# Shaping a nanobody against a Paraburkholderia LprI domain

The starting design was a 114-residue nanobody, seated mainly on helices of the lysozyme inhibitor LprI N-terminal domain-containing protein from Paraburkholderia. All structures and binding effects described here were computed, and none was measured in an experiment.

Target sequence: MMQAIRKFIPLFALLFLVQANASQTTDPECLNHLGGGQGDVECYGGLTNMVVADSKSTYLKIFKTIPKNNPNSTRLKAYATAQDHDTQFCKLKMQAPSGWVSDSSAPLLNMYDAVYAECVYDLRKSENKFLHDVLDSINK

Starting nanobody: QVQLVETGGGLVQPGGSLRLSCTASGFTSSIVFATWYRQAPGKQRELVAVIIDDDDRTNYTDSVRGRFTISRDNTKNMVYLQMNSLKPEDTAVYYCNVLFLSSWGQGTQVTVSS

Computed backbone of the complex, before any changes:
Amino acid sequence: MMQAIRKFIPLFALLFLVQANASQTTDPECLNHLGGGQGDVECYGGLTNMVVADSKSTYLKIFKTIPKNNPNSTRLKAYATAQDHDTQFCKLKMQAPSGWVSDSSAPLLNMYDAVYAECVYDLRKSENKFLHDVLDSINK
Amino acid sequence: QVQLVETGGGLVQPGGSLRLSCTASGFTSSIVFATWYRQAPGKQRELVAVIIDDDDRTNYTDSVRGRFTISRDNTKNMVYLQMNSLKPEDTAVYYCNVLFLSSWGQGTQVTVSS
Repeated sequence: MMQAIRKFIPLFALLFLVQANASQTTDPECLNHLGGGQGDVECYGGLTNMVVADSKSTYLKIFKTIPKNNPNSTRLKAYATAQDHDTQFCKLKMQAPSGWVSDSSAPLLNMYDAVYAECVYDLRKSENKFLHDVLDSINK
Repeated sequence: QVQLVETGGGLVQPGGSLRLSCTASGFTSSIVFATWYRQAPGKQRELVAVIIDDDDRTNYTDSVRGRFTISRDNTKNMVYLQMNSLKPEDTAVYYCNVLFLSSWGQGTQVTVSS
């Protein structure tokens, strides 16, 4: 019994560690779509739509607190504009793995589209966190 | 809760055009990702077009590439599918989706017949 348990402990421990790591991801729904680019694009797309909606609400809350003629109104608008433009750089992440090929003959919603969608989600999530940090810090 | 309403379908001759619209009521902000699907009688629902993010990253299934254009107007929370050079093979119920698989609208029927 104890000798047989020791012989299987390395494999059993490795299986548990792998299973535990797989269950601790930040986006488990999108990881559950490991079988295709389409599922991942749709998952990240939905998450992005939700986080962008929250960011716009948060932006408006911050904007309302800024006094008239204060230069931070312009800074907040400039920040939001810059974030909208930054998502174009996700094309670098999408096209690098293919050797910089922008071939329109590729299958719809392939794995490169999933890389792009995840990149966009990550940028929009980072913007959301920044806006919430600003909002939460007002008058503190 | 988001409610999806597709409009703009109808009966059209081959070579004709239609513009489908999708309203995402209850979603009060910009739509960054959107998709169009279609389902012909007796077939599985298939992806037709996708728009990803605020730039012009779009993609299409091969059978509609060059004929269909997906777009959005975030001031109206609208998603569109412009369909040109329509063929009988495009006959289907068309659905939009802005959230992954959690809600479908009634769809809008497109019929292309001579």

Numbering runs sequentially along each chain, without an antibody scheme. CDR1 lay along the target helix bearing Gly45, Asn49, Val52 and Lys56, and the backbones of nanobody Val32, Phe33 and CDR3's Val98 hydrogen-bonded to that Asn49. CDR2 covered the target's Thr87, Lys91, Asp113, Tyr116 and Val120. From the framework, Tyr37 hydrogen-bonded to target Glu42, and Leu47 reached the target loop carrying Leu108 and Leu109.

Each variant was compared with the baseline, the best design up to that point.

## 1. Ile31 to Leu and Phe33 to Thr

With these CDR1 mutations, predicted affinity fell sharply. Ile31 had only grazed target Asn49, whereas Phe33 had rested on target Gly45. The variant could not be placed reliably, so its contacts are unknown. Glycine leaves a helix surface open for a flat ring, which threonine may cover poorly, though either mutation could be responsible.

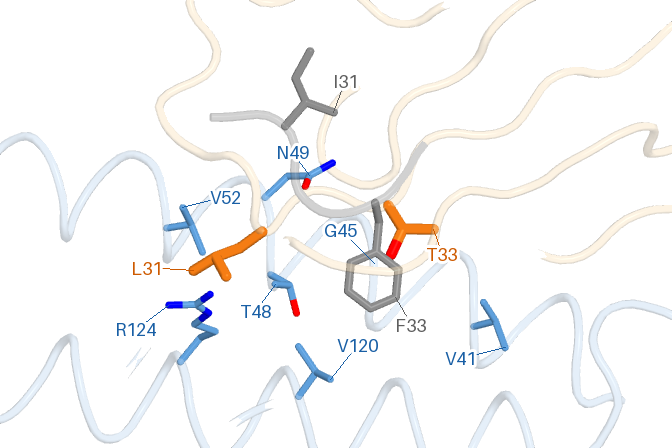
Phe33 to Thr and Ile31 to Leu overlaid on the earlier pose near target Gly45 and Asn49, with old side chains gray, new ones orange and target residues blue. Only one of the repeated predictions is pictured each time, with dashes for its possible hydrogen bonds; only those that persist from model to model count as bonds in the text.

## 2. Ser29 to Leu and Phe33 to Trp

This variant ranked lower, and its position on the target was uncertain. Ser29 had sat against the target's Ala53 and Lys56, and Phe33 against Gly45. Both replacements added bulk, so crowding along the helix is plausible but unproven.

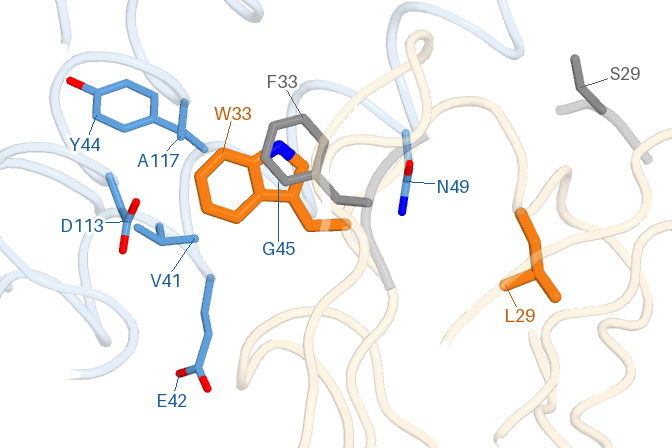
Phe33 to Trp and Ser29 to Leu overlaid on the earlier pose, with target Val41, Glu42 and Gly45.

## 3. Arg57 to His

The modelled interface improved with this single CDR2 mutation. Arginine had lain against the target's Met94 and Tyr116 and formed a salt bridge with Asp113. Histidine kept that packing, added Lys91, and hydrogen-bonded to both Lys91 and Asp113. A compact ring that can donate and accept hydrogen bonds probably suited a site with both charges.

Nearby, nanobody Asp56 traded its salt bridge with Lys91 for a backbone hydrogen bond. His57 entered the baseline.

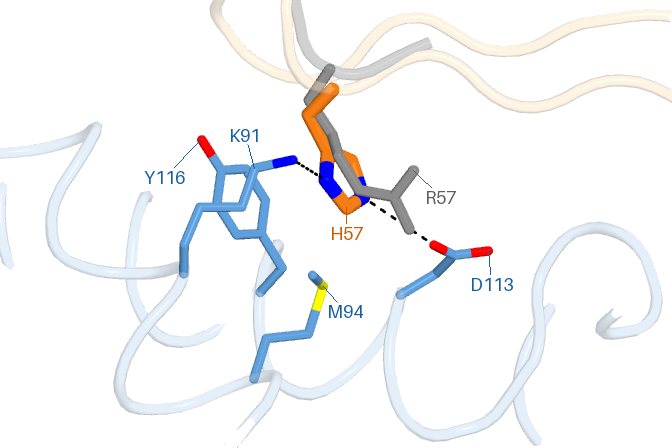
Arg57 to His among target Lys91, Met94, Asp113 and Tyr116.

## 4. Val32 to Asp and Asp53 to Phe

The predicted effect was strongly negative, and no dependable pose emerged. In CDR1, Val32 had leaned on the target's Asn49 and Val52. In CDR2, Asp53 had hydrogen-bonded to target Thr87 and paired with Arg124. Putting a charge against valine and a greasy ring beside polar partners could each have been costly.

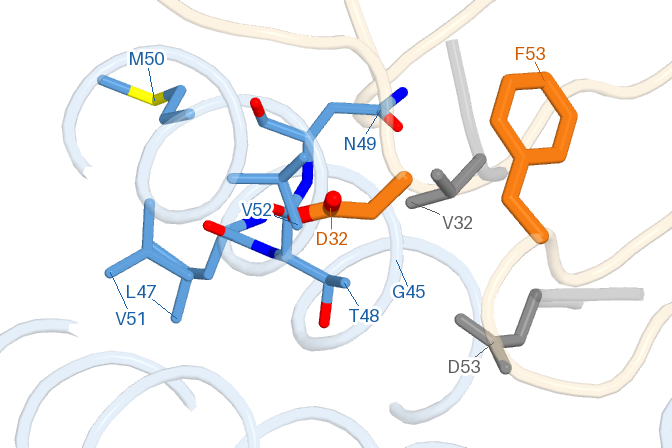
Val32 to Asp and Asp53 to Phe overlaid on the earlier pose, with target Thr48, Asn49 and Val52.

## 5. Phe27 to Ile

Predicted affinity was essentially unchanged. The CDR1 phenylalanine had touched the target's Asn49 and Ala53, while isoleucine found no lasting partner. That packing apparently contributed little, and the baseline kept Phe27.

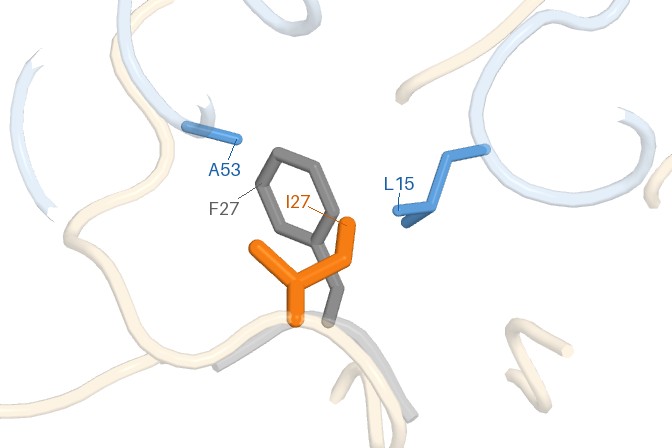
Phe27 to Ile near target Leu15 and Ala53, with the old binder overlaid on the new pose.

## 6. Asp53 to Leu and Asp54 to Ser

Here the modelled interface deteriorated. Leu53 lay against the target's Thr87, Tyr116 and Val120 but could not replace the aspartate's hydrogen bond to Thr87 or salt bridge to Arg124. Position 54 was marginal with either residue, and nanobody Ile52 lost contact with target Val41 and Ala117. Nonpolar contact at 53 seemingly failed to repay these losses.

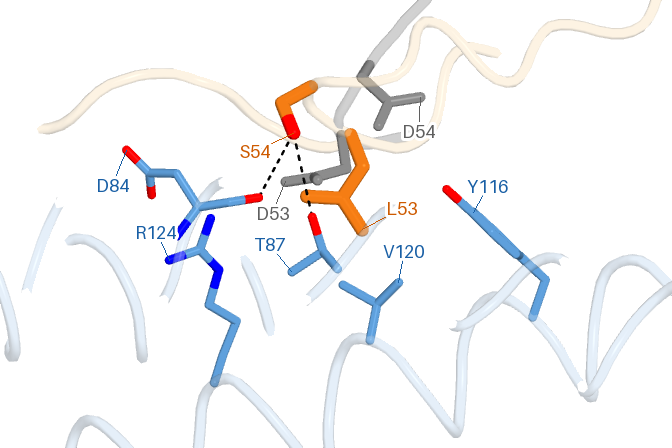
Asp53 to Leu and Asp54 to Ser beside target Asp84, Thr87, Tyr116 and Arg124.

## 7. Asp53 to Ser and Phe100 to Leu

The variant ranked level with the baseline and was not adopted. Ser53 gave up the salt bridge to target Arg124 but still hydrogen-bonded to Thr87. In CDR3, Phe100 had touched the target's His33, Glu42 and Cys43, and leucine retained only Cys43. Unless the mutations offset each other, neither the charge at 53 nor the ring at 100 was essential.

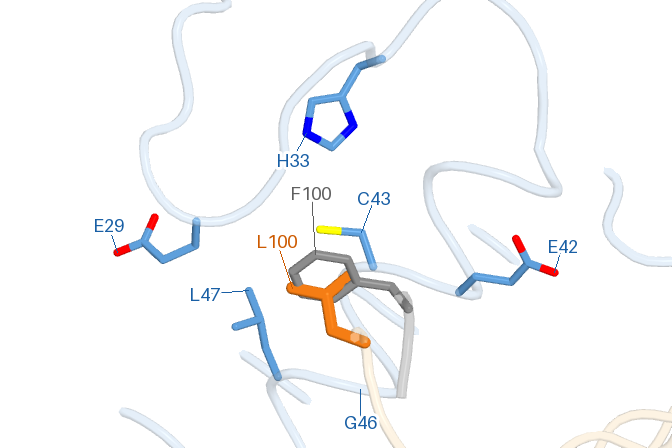
Phe100 to Leu near target His33, Glu42 and Cys43.

## 8. Ser30 to Thr and Asn59 to Ser

Predicted affinity rose. In CDR1, Thr30 lost the serine's hydrogen bond to target Lys56 and only skimmed the helix. In CDR2, Ser59 preserved the asparagine's hydrogen bond to target Asp113 and shifted its packing from Leu108 to Leu109. Nanobody Asp53 also gained a hydrogen bond to target Tyr116, although Asp56 lost its bond to Lys91.

A shorter residue at 59 may have let CDR2 settle better, but neither mutation was tested alone. Both were carried forward.

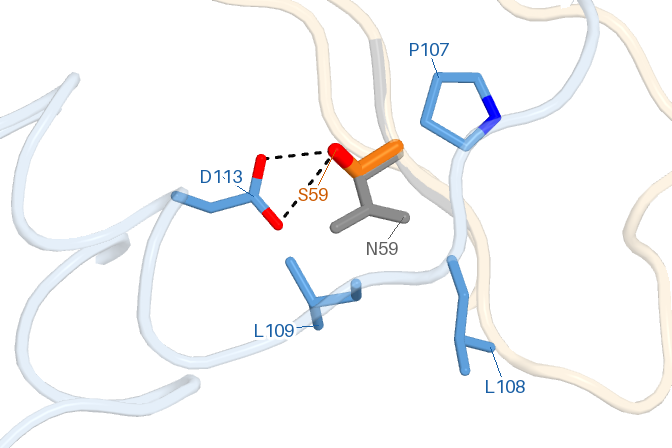
Asn59 to Ser beside target Leu108, Leu109 and Asp113, with the old binder overlaid on the new pose.

## 9. Val32 to Ile and Phe33 to Met

The pair had a negative predicted effect. Both positions kept their backbone hydrogen bonds to target Asn49, and Ile32 added packing against Thr48 and Val52. However, Phe33 had spanned the target's Val41, Glu42 and Gly45, whereas methionine reached only Gly45. A flexible chain was probably a poor substitute for the ring's broad face, though Ile32 may have contributed.

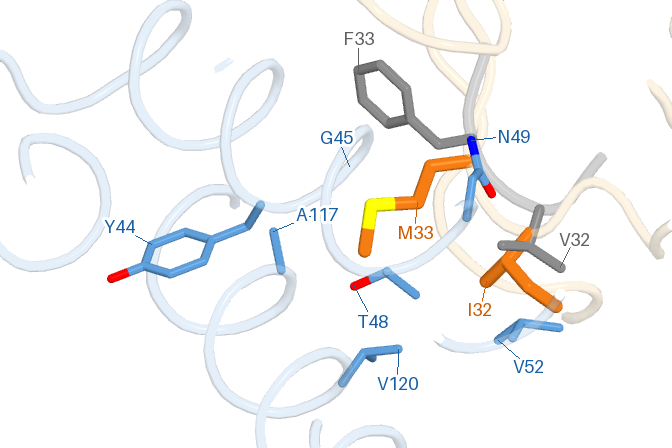
Phe33 to Met and Val32 to Ile along target Gly45, Thr48, Asn49 and Val52.

## 10. Thr30 to Asn and Asp53 to Leu

This variant ranked far lower. Asn30, like the threonine, made only glancing contact. Asp53 had hydrogen-bonded to the target's Thr87 and Tyr116 and touched Val120, but leucine merely rested on Thr87. Nanobody His57 also lost its packing against target Lys91. Together with the earlier variants, this suggested that position 53 preferred a small polar group.

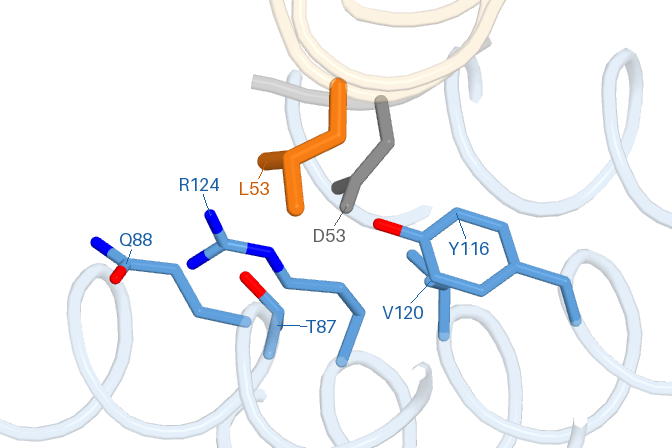
Asp53 to Leu near target Thr87, Tyr116 and Val120.

## 11. Asp55 to Ser

Predicted affinity fell. The CDR2 aspartate had only brushed target Gln88, while serine packed against it and hydrogen-bonded to Tyr116. These added contacts do not explain the decline.

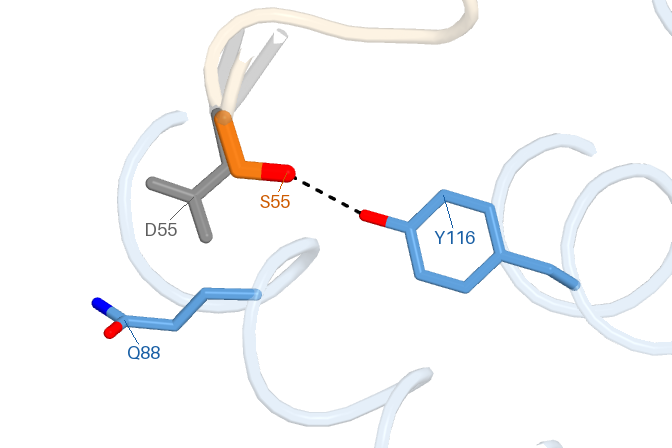
Asp55 to Ser beside target Gln88 and Tyr116.

## 12. Ser59 to Leu and Leu99 to Ile

The modelled interface deteriorated with these two mutations. Position 99, in CDR3, hardly reached target Gly46 in either form. Leu59 lost the serine's contact with target Leu109 and set a nonpolar group against Asp113, where a hydrogen bond had been. The nanobody's Asp53 and His57 also lost hydrogen bonds to target Tyr116 and Lys91, respectively, hinting that bulk at 59 disturbed CDR2.

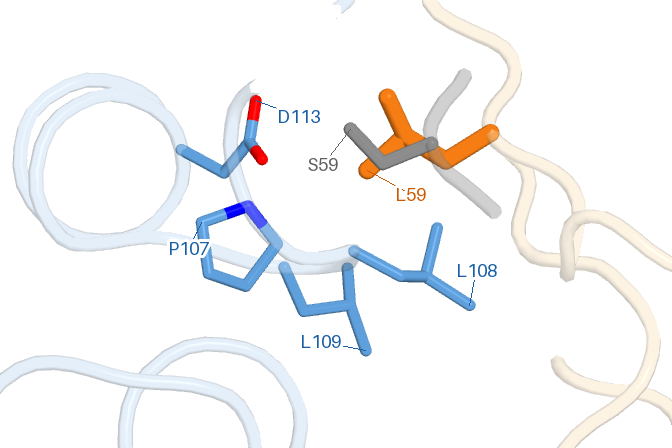
Ser59 to Leu beside target Pro107, Leu108, Leu109 and Asp113.

## 13. Ile52 to Trp and Ser59 to Gly

This CDR2 variant ranked higher. Ile52 had touched the target's Val41 and Tyr116, whereas tryptophan stretched across Gly45, Tyr116, Ala117 and Val120. The small glycine and alanine probably left room for the indole between the helices.

Gly59 gave up the hydrogen bond to target Asp113 and only grazed Pro107 and Leu109, while nanobody Asp53 lost its bonds to target Thr87 and Tyr116. Broader nonpolar burial may have outweighed those losses. Both mutations joined the baseline.

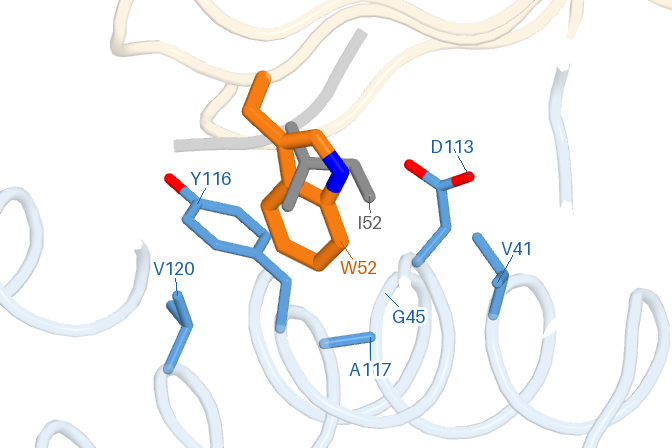
Ile52 to Trp among target Gly45, Tyr116, Ala117 and Val120.

## 14. Asp55 to Ser

On the new baseline, the predicted effect was neutral. Neither aspartate nor serine now held a persistent contact with the target, which may be why the earlier penalty disappeared. Asp55 stayed.

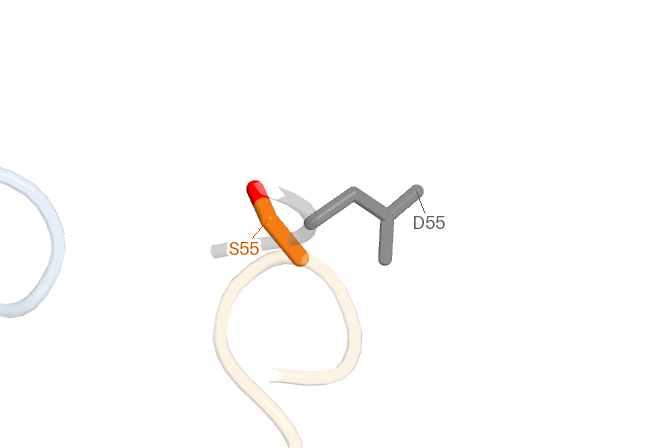
Asp55 to Ser, with no target residue close enough to draw.

## 15. Trp52 to Phe

Predicted affinity fell steeply. Phenylalanine touched the target's Val41 and Tyr116, as isoleucine once had, and no longer reached Gly45, Ala117 or Val120. The pose shifted: nanobody His57 lost its hydrogen bond to target Asp113, and framework Tyr60 came away from target Ala106 and Pro107. Regained contacts at nanobody Phe27 and Asp53 did not compensate.

This single mutation isolated the value of Trp52, and suggested that the indole's size mattered beyond aromaticity alone.

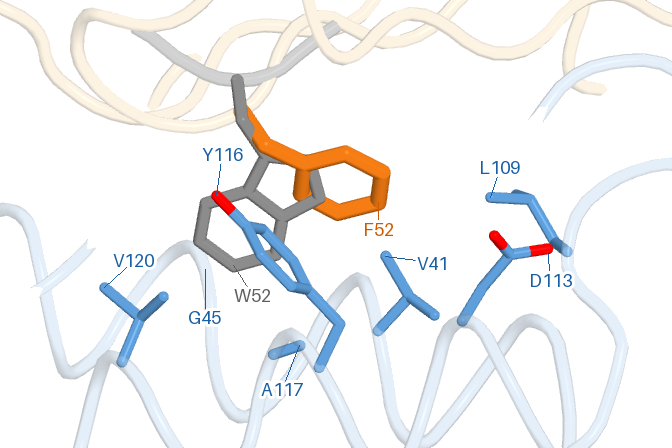
Trp52 to Phe among target Val41, Gly45, Tyr116, Ala117 and Val120.

## 16. Val32 to Ile and Phe33 to Met

In this background, the modelled interface deteriorated severely. Ile32 matched the valine's contacts, while Met33 again missed target Val41 and Glu42. Nanobody His57 lost its hydrogen bond to target Asp113, and Tyr60 lost its hold on target Ala106 and Pro107. The phenyl ring may have helped seat the whole nanobody, although the two mutations were never separated.

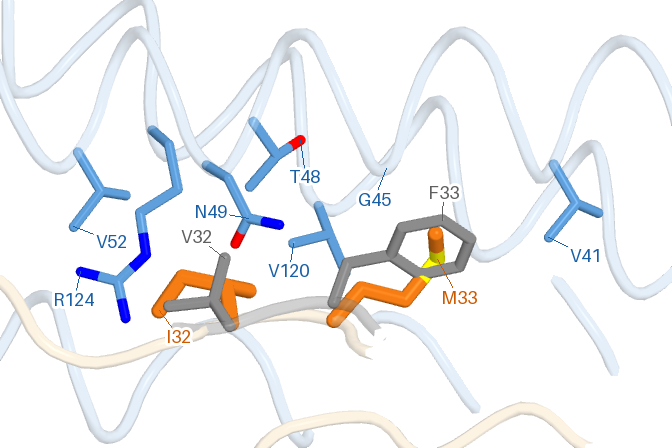
Phe33 to Met and Val32 to Ile near target Val41, Gly45, Asn49 and Val52.

## What the target wants from a binder

The best design was variant 13, carrying Thr30, Trp52, His57 and Gly59. It ranked far higher than the start, and its interface was predicted with confidence.

Final nanobody: QVQLVETGGGLVQPGGSLRLSCTASGFTSTIVFATWYRQAPGKQRELVAVIWDDDDHTGYTDSVRGRFTISRDNTKNMVYLQMNSLKPEDTAVYYCNVLFLSSWGQGTQVTVSS

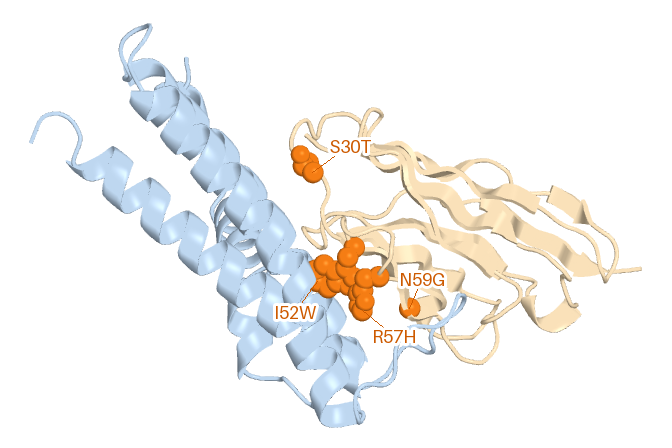
The final complex, with the target pale blue, the nanobody pale orange and side chains that differ from the start as orange spheres.

The predictions favor tryptophan at nanobody position 52, spanning the target's Gly45, Tyr116, Ala117 and Val120, and histidine at 57, packed among Lys91, Met94 and Tyr116 and hydrogen-bonded to Asp113. Single mutations support both choices.

Paired mutations point, less firmly, to valine at 32 against target Thr48 and Val52, phenylalanine at 33 over Val41, Glu42 and Gly45, a small polar residue at 53, and glycine or serine at 59.

The modelled pose also featured hydrogen bonds from the nanobody backbone at 32, 33 and 98 to target Asn49, and from Tyr37 to target Glu42. Framework Leu47, Tyr60, Asp62 and Arg65 held the target loop from Ala106 to Leu109, though none was varied. Positions 27 and 100 appeared more forgiving.

The predictions argue against shrinking Trp52, replacing Phe33, placing a charge at 32, or putting bulky hydrophobic residues at 53 or 59.